# Minibinder variants against a TraR/DksA zinc finger protein

A lone tryptophan sits where a helix gives way to a loop in the target, a TraR/DksA C4-type zinc finger protein from Bacillales. A 75-residue minibinder was modelled against this site. All structures and effects on binding were computed, not measured.

Target: MNDQYNQIKLELELTKRELEDRLNRSYDDREPRAVQSVTDLYKNSKKHEINQHIFAELNDVNRALFKMEWGLYGICEETGEKIPYELLRIVPTVRTLREALAITEYPYTMEQSLYC

Starting binder: SILKKFVEAKQNGGVLSKEQAEEIIEFLEELKRTYPDGLSDEDYEWIKSVLRTGDVEEKDMRLALIYVADVLLNN

Computed backbone of the complex, before any changes:
């Protein structure tokens, strides 16, 4: 019973450590310095964008781990129904069944998804 | 961590007593005082109605508890 999500939990914990390491490396490069060119402005904008993605992934991982601690992991946040285990193995941080189906069935259409 | 133990029992087929529901509602009242912007009044009243009804579907109970967990997570 307690083991049904244990493998996913271990994977999430490893992902969390990796994302934190990436953020720490990017954080060192983010130290304020004088902007010397348009190229510097562009590079700083791209670094900020990458860090935003890392923060978003960390938030998703931390949310999933928190819900495991409270016994609420794997519950669709739209309906309260359980999400099938196989979908959770593929998208461990997914919050709804609709999102899980969209990601696993149509990965290239994520921008087109209306999240239904 | 009374909420965590309740969620674990409910997922294992436990039955929510009226006493347990009121204990959780008292916890929710404390959460609202502590984090007044965490839930809208409408969400808060909906969660309390789910807890007090006693014969709600398991899915609605789980959804209500997820809303409570979201308040804790964001604060």
């Amino acid at each position: 019973m307690n083991d049904q999500y244990n493998q996913i939990k271990l994977e999430l914990e490893l992902t969390k450590r990796e994302l934190e390491d990436r953020l720490n490396r990017s954080y060192d490069d983010r130290e304020p310095r004088a902007v010397q060119s348009v190229t510097d402005l562009y590079k700083n904008s791209k670094k900020h964008e990458i860090n935003q993605h890392i923060f978003a992934e960390l938030n998703d991982v931390n949310r999933a781990l928190f819900k495991m601690e409270w016994g609420l992991y794997g519950i669709c946040e739209e309906t309260g129904e359980k999400i099938p285990y196989e979908l959770l193995r593929i998208v461990p941080t997914v919050r709804t069944l609709r999102e899980a189906l969209a990601i696993t069935e149509y990965p290239y259409t994520m921008e087109q998804s209306l999240y239904c | 961590s009374i909420l965590k133990k309740f969620v674990e029992a409910k997922q294992n087929g436990g039955v929510l007593s009226k006493e347990q529901a009121e204990e959780i509602i008292e916890f929710l009242e404390e959460l609202k005082r502590t984090y007044p912007d965490g839930l809208s009044d409408e969400d808060y009243e909906w969660i309390k109605s789910v807890l007090r009804t006693g014969d709600v579907e398991e899915k609605d109970m789980r959804l209500a508890l997820i809303y409570v967990a979201d308040v804790l997570l964001n604060n």

The binder's fourth helix lay across target R63, F66 and W70 and the loop from G71 to K82, with its first helix also reaching W70. Each variant was compared with its parent, the best design so far.

## I to D at position 66, L to Q at position 73

In the fourth helix, binder I66 had touched target L72, I75 and E77, while binder L73 met target R63 and F66. The variant was predicted to bind more weakly and could not be placed reliably. Aspartate near E77 may have been repelled, though either mutation could be responsible.

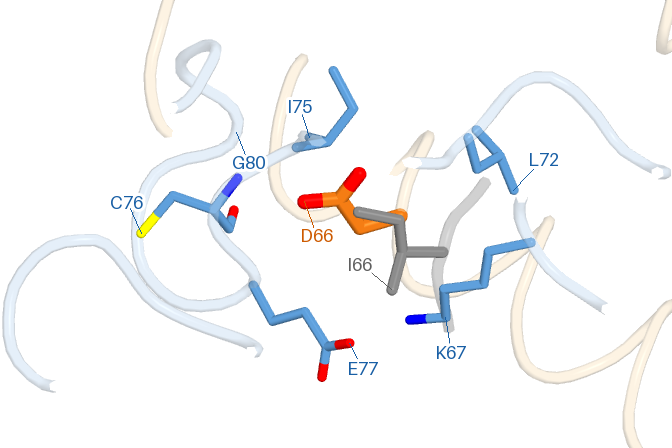
I to D at position 66, overlaid on the parent's pose near target I75 and E77 (old side chain gray, new orange, target blue). Throughout, dashed lines are the polar contacts of just the one model drawn; the text goes by what most predictions agree on, which may be fewer bonds.

## I to N at position 66, L to K at position 72

Binder I66 had rested on the target loop, and binder L72 on target F66 and W70. The predicted effect was negative, with no dependable pose. Polar replacements probably suited these largely hydrophobic surfaces poorly.

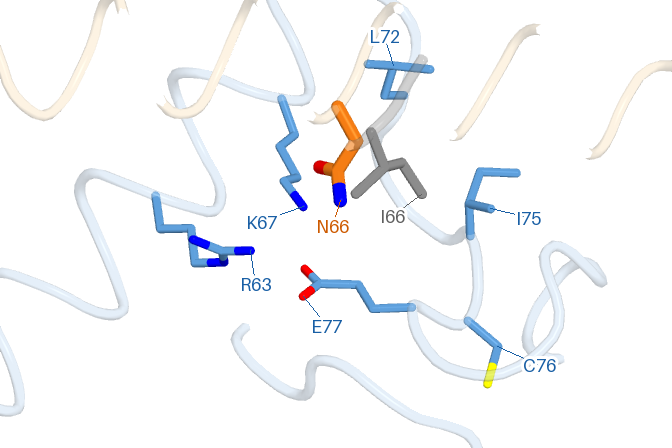
I to N at position 66, overlaid on the parent's pose near target L72 and I75.

## N to Q at position 12, L to R at position 72

Binder N12, in the first helix, had no stable contact, whereas binder L72 touched both target aromatics. This pair underperformed in silico and its placement was uncertain. Charge beside the rings seemed the likelier cause.

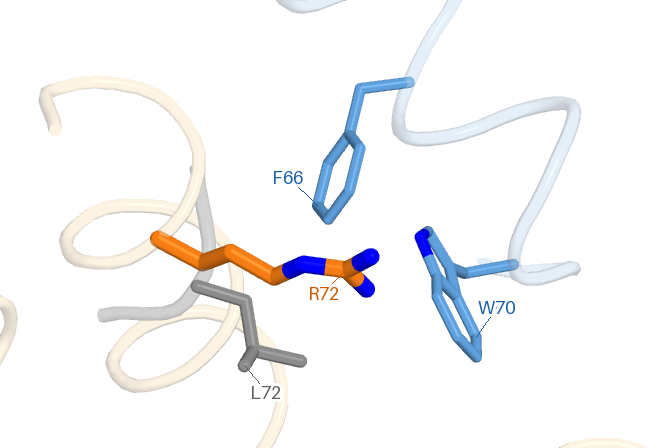
L to R at position 72, with target F66 and W70.

## K to M at position 4, K to Y at position 59

Of these binder lysines, only K59 had consistently touched the target, at G80 and E81. Replacing both was predicted to be deleterious. No trustworthy pose emerged to explain why.

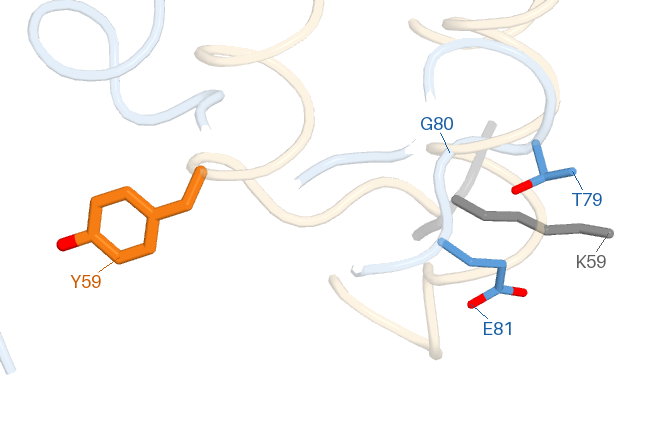
K to Y at position 59, overlaid on the parent's pose near target G80 and E81.

## K to L at position 4, R to K at position 62

Binder K4 had no regular partner, but binder R62 lay against target I75 and hydrogen-bonded to the G80 backbone. The variant was predicted to bind more weakly. Its pose was unresolved, though lysine may have reproduced that bond poorly.

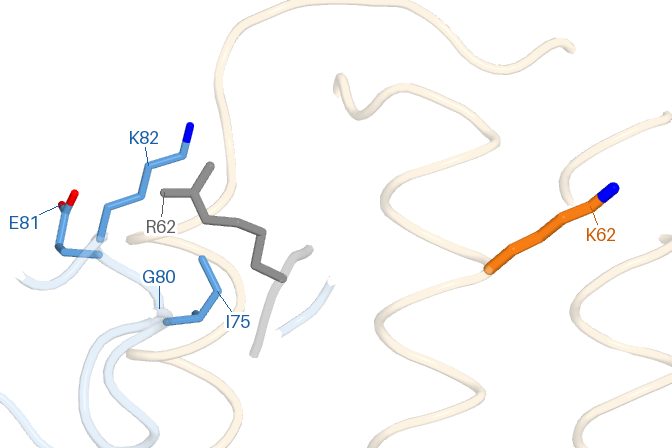
R to K at position 62, overlaid on the parent's pose near target I75 and G80.

## L to P at position 72

Proline replaced the binder leucine that leaned on target F66 and W70. The predicted effect was negative, leaving no convincing pose. Proline lacks a backbone amide hydrogen and probably disturbed the fourth helix.

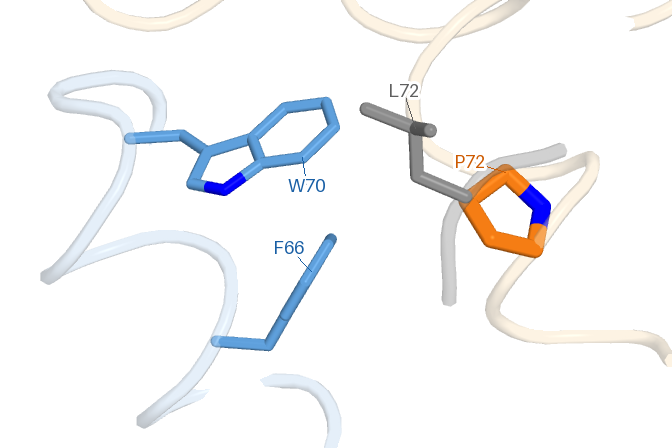
L to P at position 72, with target F66 and W70.

## L to Y at position 63

Binder L63 had sat against target E77. Tyrosine underperformed in silico. The complex was poorly defined, but the ring may have been too bulky beside the loop.

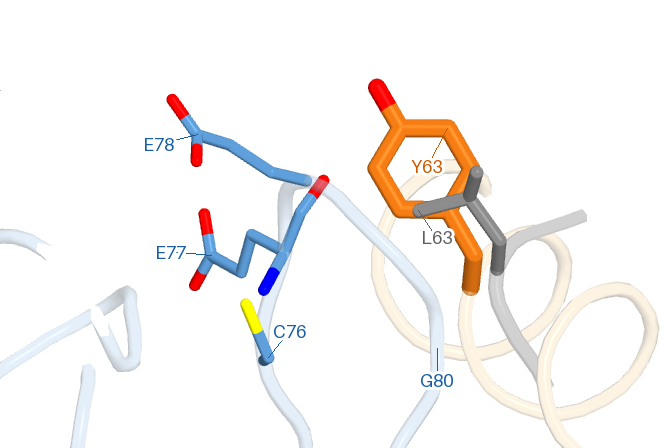
L to Y at position 63, overlaid on the parent's pose near target E77.

## A to M at position 69

Binder A69, in the fourth helix, had reached only target F66. The variant was predicted to bind more tightly and became the parent. Methionine touched target F66, K67 and W70, while binder L72 lost its F66 contact. The long, flexible side chain probably filled space that alanine had left empty.

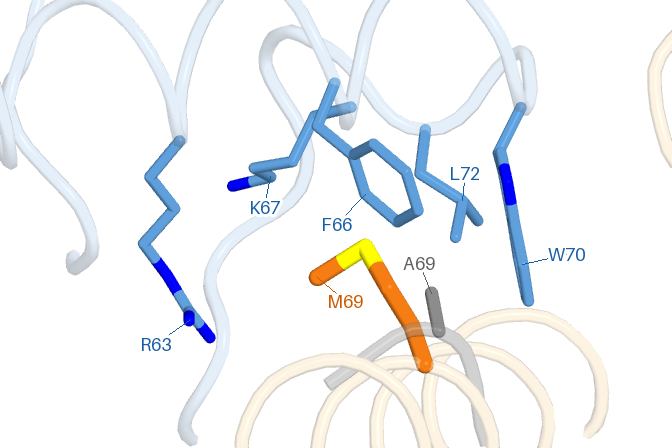
A to M at position 69, with target F66, K67 and W70.

## K to M at position 59, L to I at position 72

Binder K59 had contacted target G80 and E81, and binder L72 now met only target W70. The pair was predicted to be deleterious and gave no reliable pose. Losing a positive charge near E81, or adding a β-branched residue to the helix, might explain it.

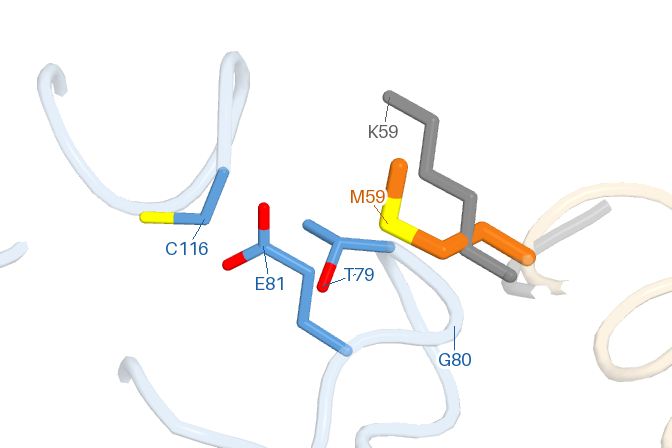
K to M at position 59, with target G80 and E81.

## L to I at position 65, D to F at position 70

Binder L65 had touched target L72, and binder D70 formed a salt bridge with target R63 despite lying near target E77. The predicted effect was strongly negative, and the binder's position uncertain. Losing the salt bridge was a plausible cause, but was not tested alone.

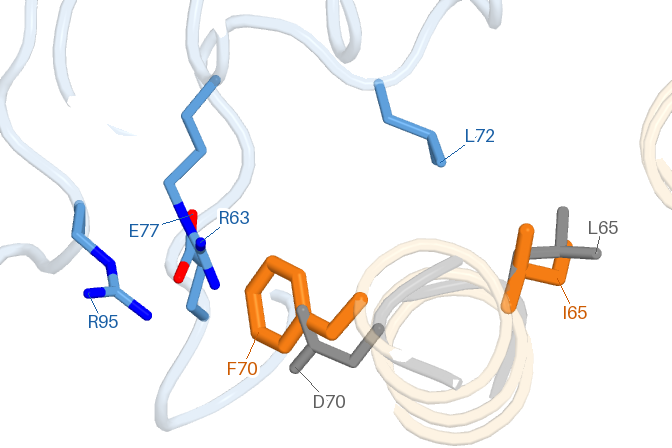
L to I at position 65 and D to F at position 70, with target R63 and L72.

## M to Y at position 69, D to E at position 70

Binder M69 had spanned target F66, K67 and W70, beside binder D70's bridge to target R63. This variant was predicted to bind far more weakly, without a credible pose. The charge was preserved, so the rigid ring or the longer acid presumably fitted badly.

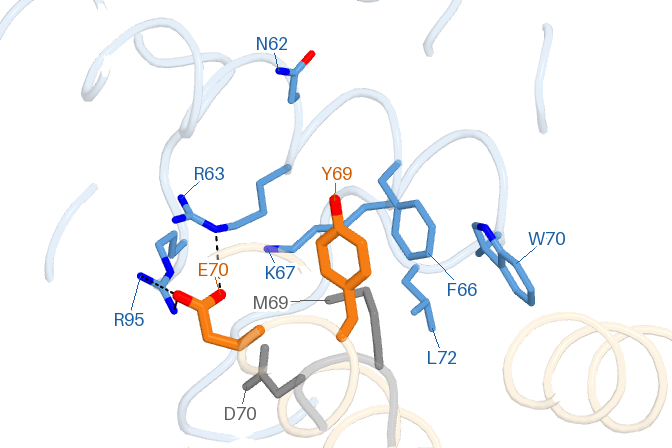
M to Y at position 69 and D to E at position 70, with target R63, F66 and W70.

## K to Q at position 59, I to K at position 66

Both binder residues had faced the target loop, K59 at G80 and E81, and I66 at L72, I75 and E77. The variant underperformed badly in silico and had no settled placement. Like aspartate and asparagine, lysine probably could not replace isoleucine's hydrophobic packing, although each came with a second mutation.

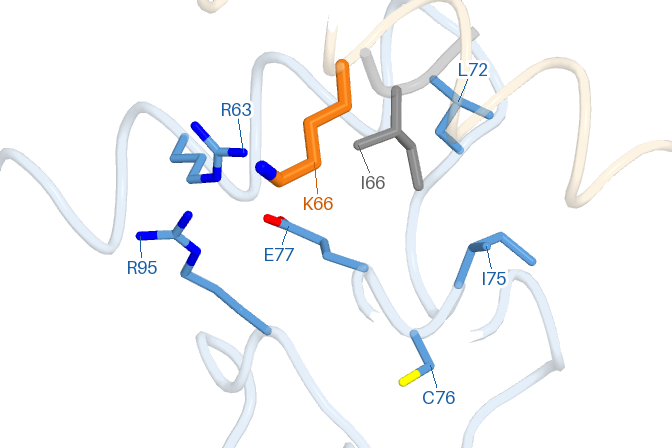
I to K at position 66, overlaid on the parent's pose near target I75 and E77.

## L to N at position 63

Asparagine replaced the binder leucine lying against target E77. It was predicted to be strongly deleterious, with no clear pose. Taken with the tyrosine result, this suggested a need for moderate, aliphatic bulk.

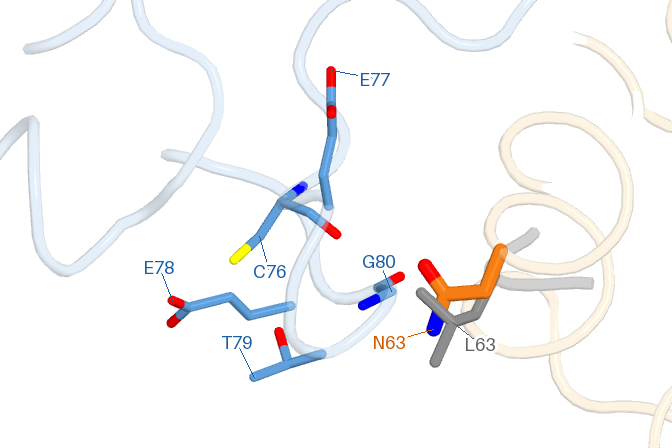
L to N at position 63, overlaid on the parent's pose near target E77.

## M to V at position 69

Binder M69 had covered target F66, K67 and W70. With valine, the predicted effect was negative. V69 reached only F66 and was probably too short. Elsewhere, binder L72 regained target F66, and binder V7 took over from F6 against target W70.

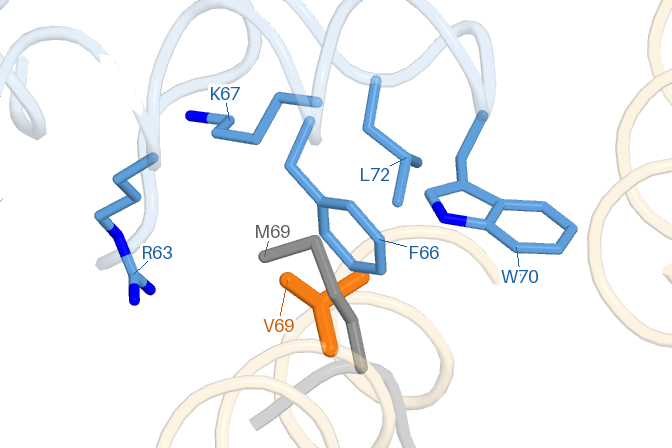
M to V at position 69, with target F66, K67 and W70.

## M to Q at position 69

Glutamine replaced the same methionine against target F66, K67 and W70. The variant was predicted to bind much more weakly and could not be positioned with confidence. Since the two side chains have similar reach, hydrophobicity apparently mattered as well as length.

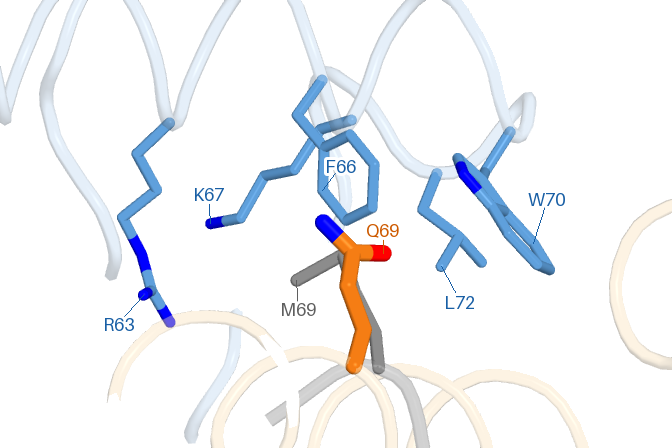
M to Q at position 69, with target F66, K67 and W70.

## L to M at positions 3 and 65

In this parent, binder L3 had no persistent contact, and binder L65 touched target L72. The double mutation outperformed in silico and was carried forward. M3 reached target E69 and W70, while M65 kept L72 and added W70. Fuller enclosure of the tryptophan probably helped, but neither mutation was isolated.

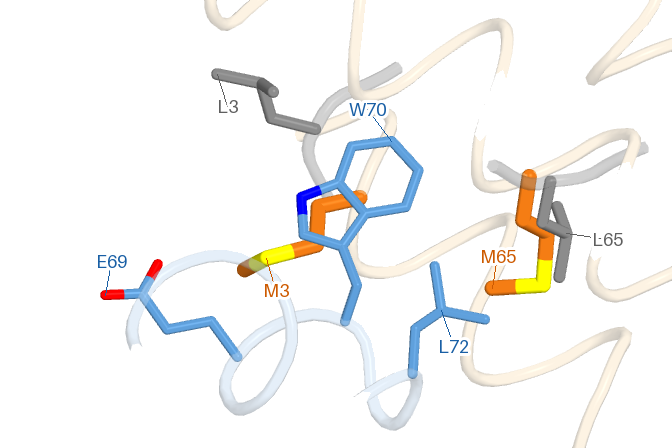
L to M at positions 3 and 65, with target E69, W70 and L72.

## K to Q at position 10, R to N at position 62

Binder K10, in the first helix, had hydrogen-bonded to the target backbone at G71. Binder R62 did so at G80 and also touched target L72 and I75. The pair was predicted to be beneficial and gave the new parent.

Those interactions all survived, and N62 also nestled against G80. Binder V68 gained target W70, while binder M3 lost target E69. The shorter asparagine may have let the helix settle closer, though the credit belongs to the pair.

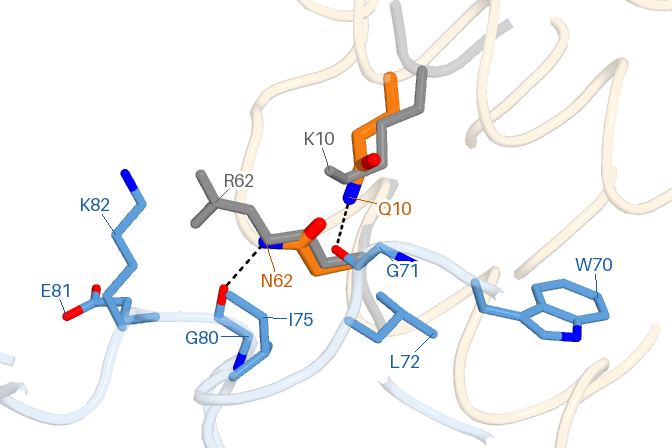
K to Q at position 10 and R to N at position 62, with target G71, I75 and G80.

## Q to L at position 10

Binder Q10 had held the hydrogen bond to target G71. Leucine was predicted to be neutral, and the parent was kept. That bond disappeared, as did binder V7's contact with target W70, suggesting that neither was essential.

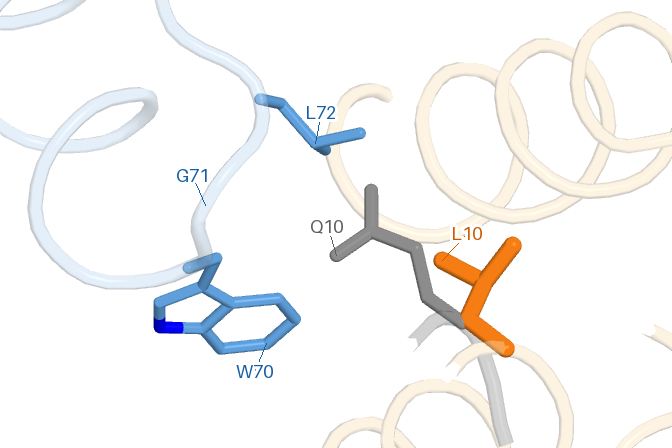
Q to L at position 10, with target W70 and G71.

## The final design and the target's preferences

The best design carried M3, Q10, N62, M65 and M69. It far outperformed the start in silico, with a confidently modelled interface.

Final binder: SIMKKFVEAQQNGGVLSKEQAEEIIEFLEELKRTYPDGLSDEDYEWIKSVLRTGDVEEKDMNLAMIYVMDVLLNN

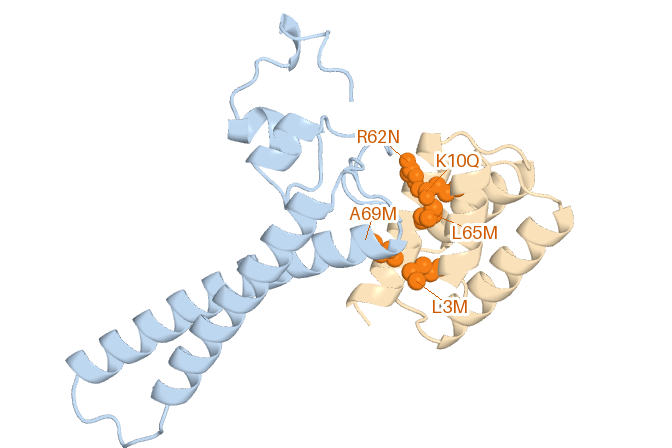
The final complex, with the target pale blue, the binder pale orange and mutated side chains as orange spheres.

The predictions favor a hydrophobic collar around target W70, formed by binder M3, F6, V7, M65, V68, M69 and L72. The clearest preference is at binder position 69, for a long, flexible, nonpolar side chain that also covers target F66 and K67.

Along the target loop, they favor aliphatic residues at binder positions 63 and 66, and a side chain at 62 that hydrogen-bonds to the target G80 backbone. Binder position 10 appears more tolerant. At target R63, the favored design keeps binder D70's salt bridge, with binder L73 alongside.

The models argue against proline in the binder's fourth helix, short or polar residues at 69, and tyrosine or asparagine at 63. On the less direct evidence of paired mutations, they also discourage polar or charged residues at 66 and 72, and replacing K59 or D70.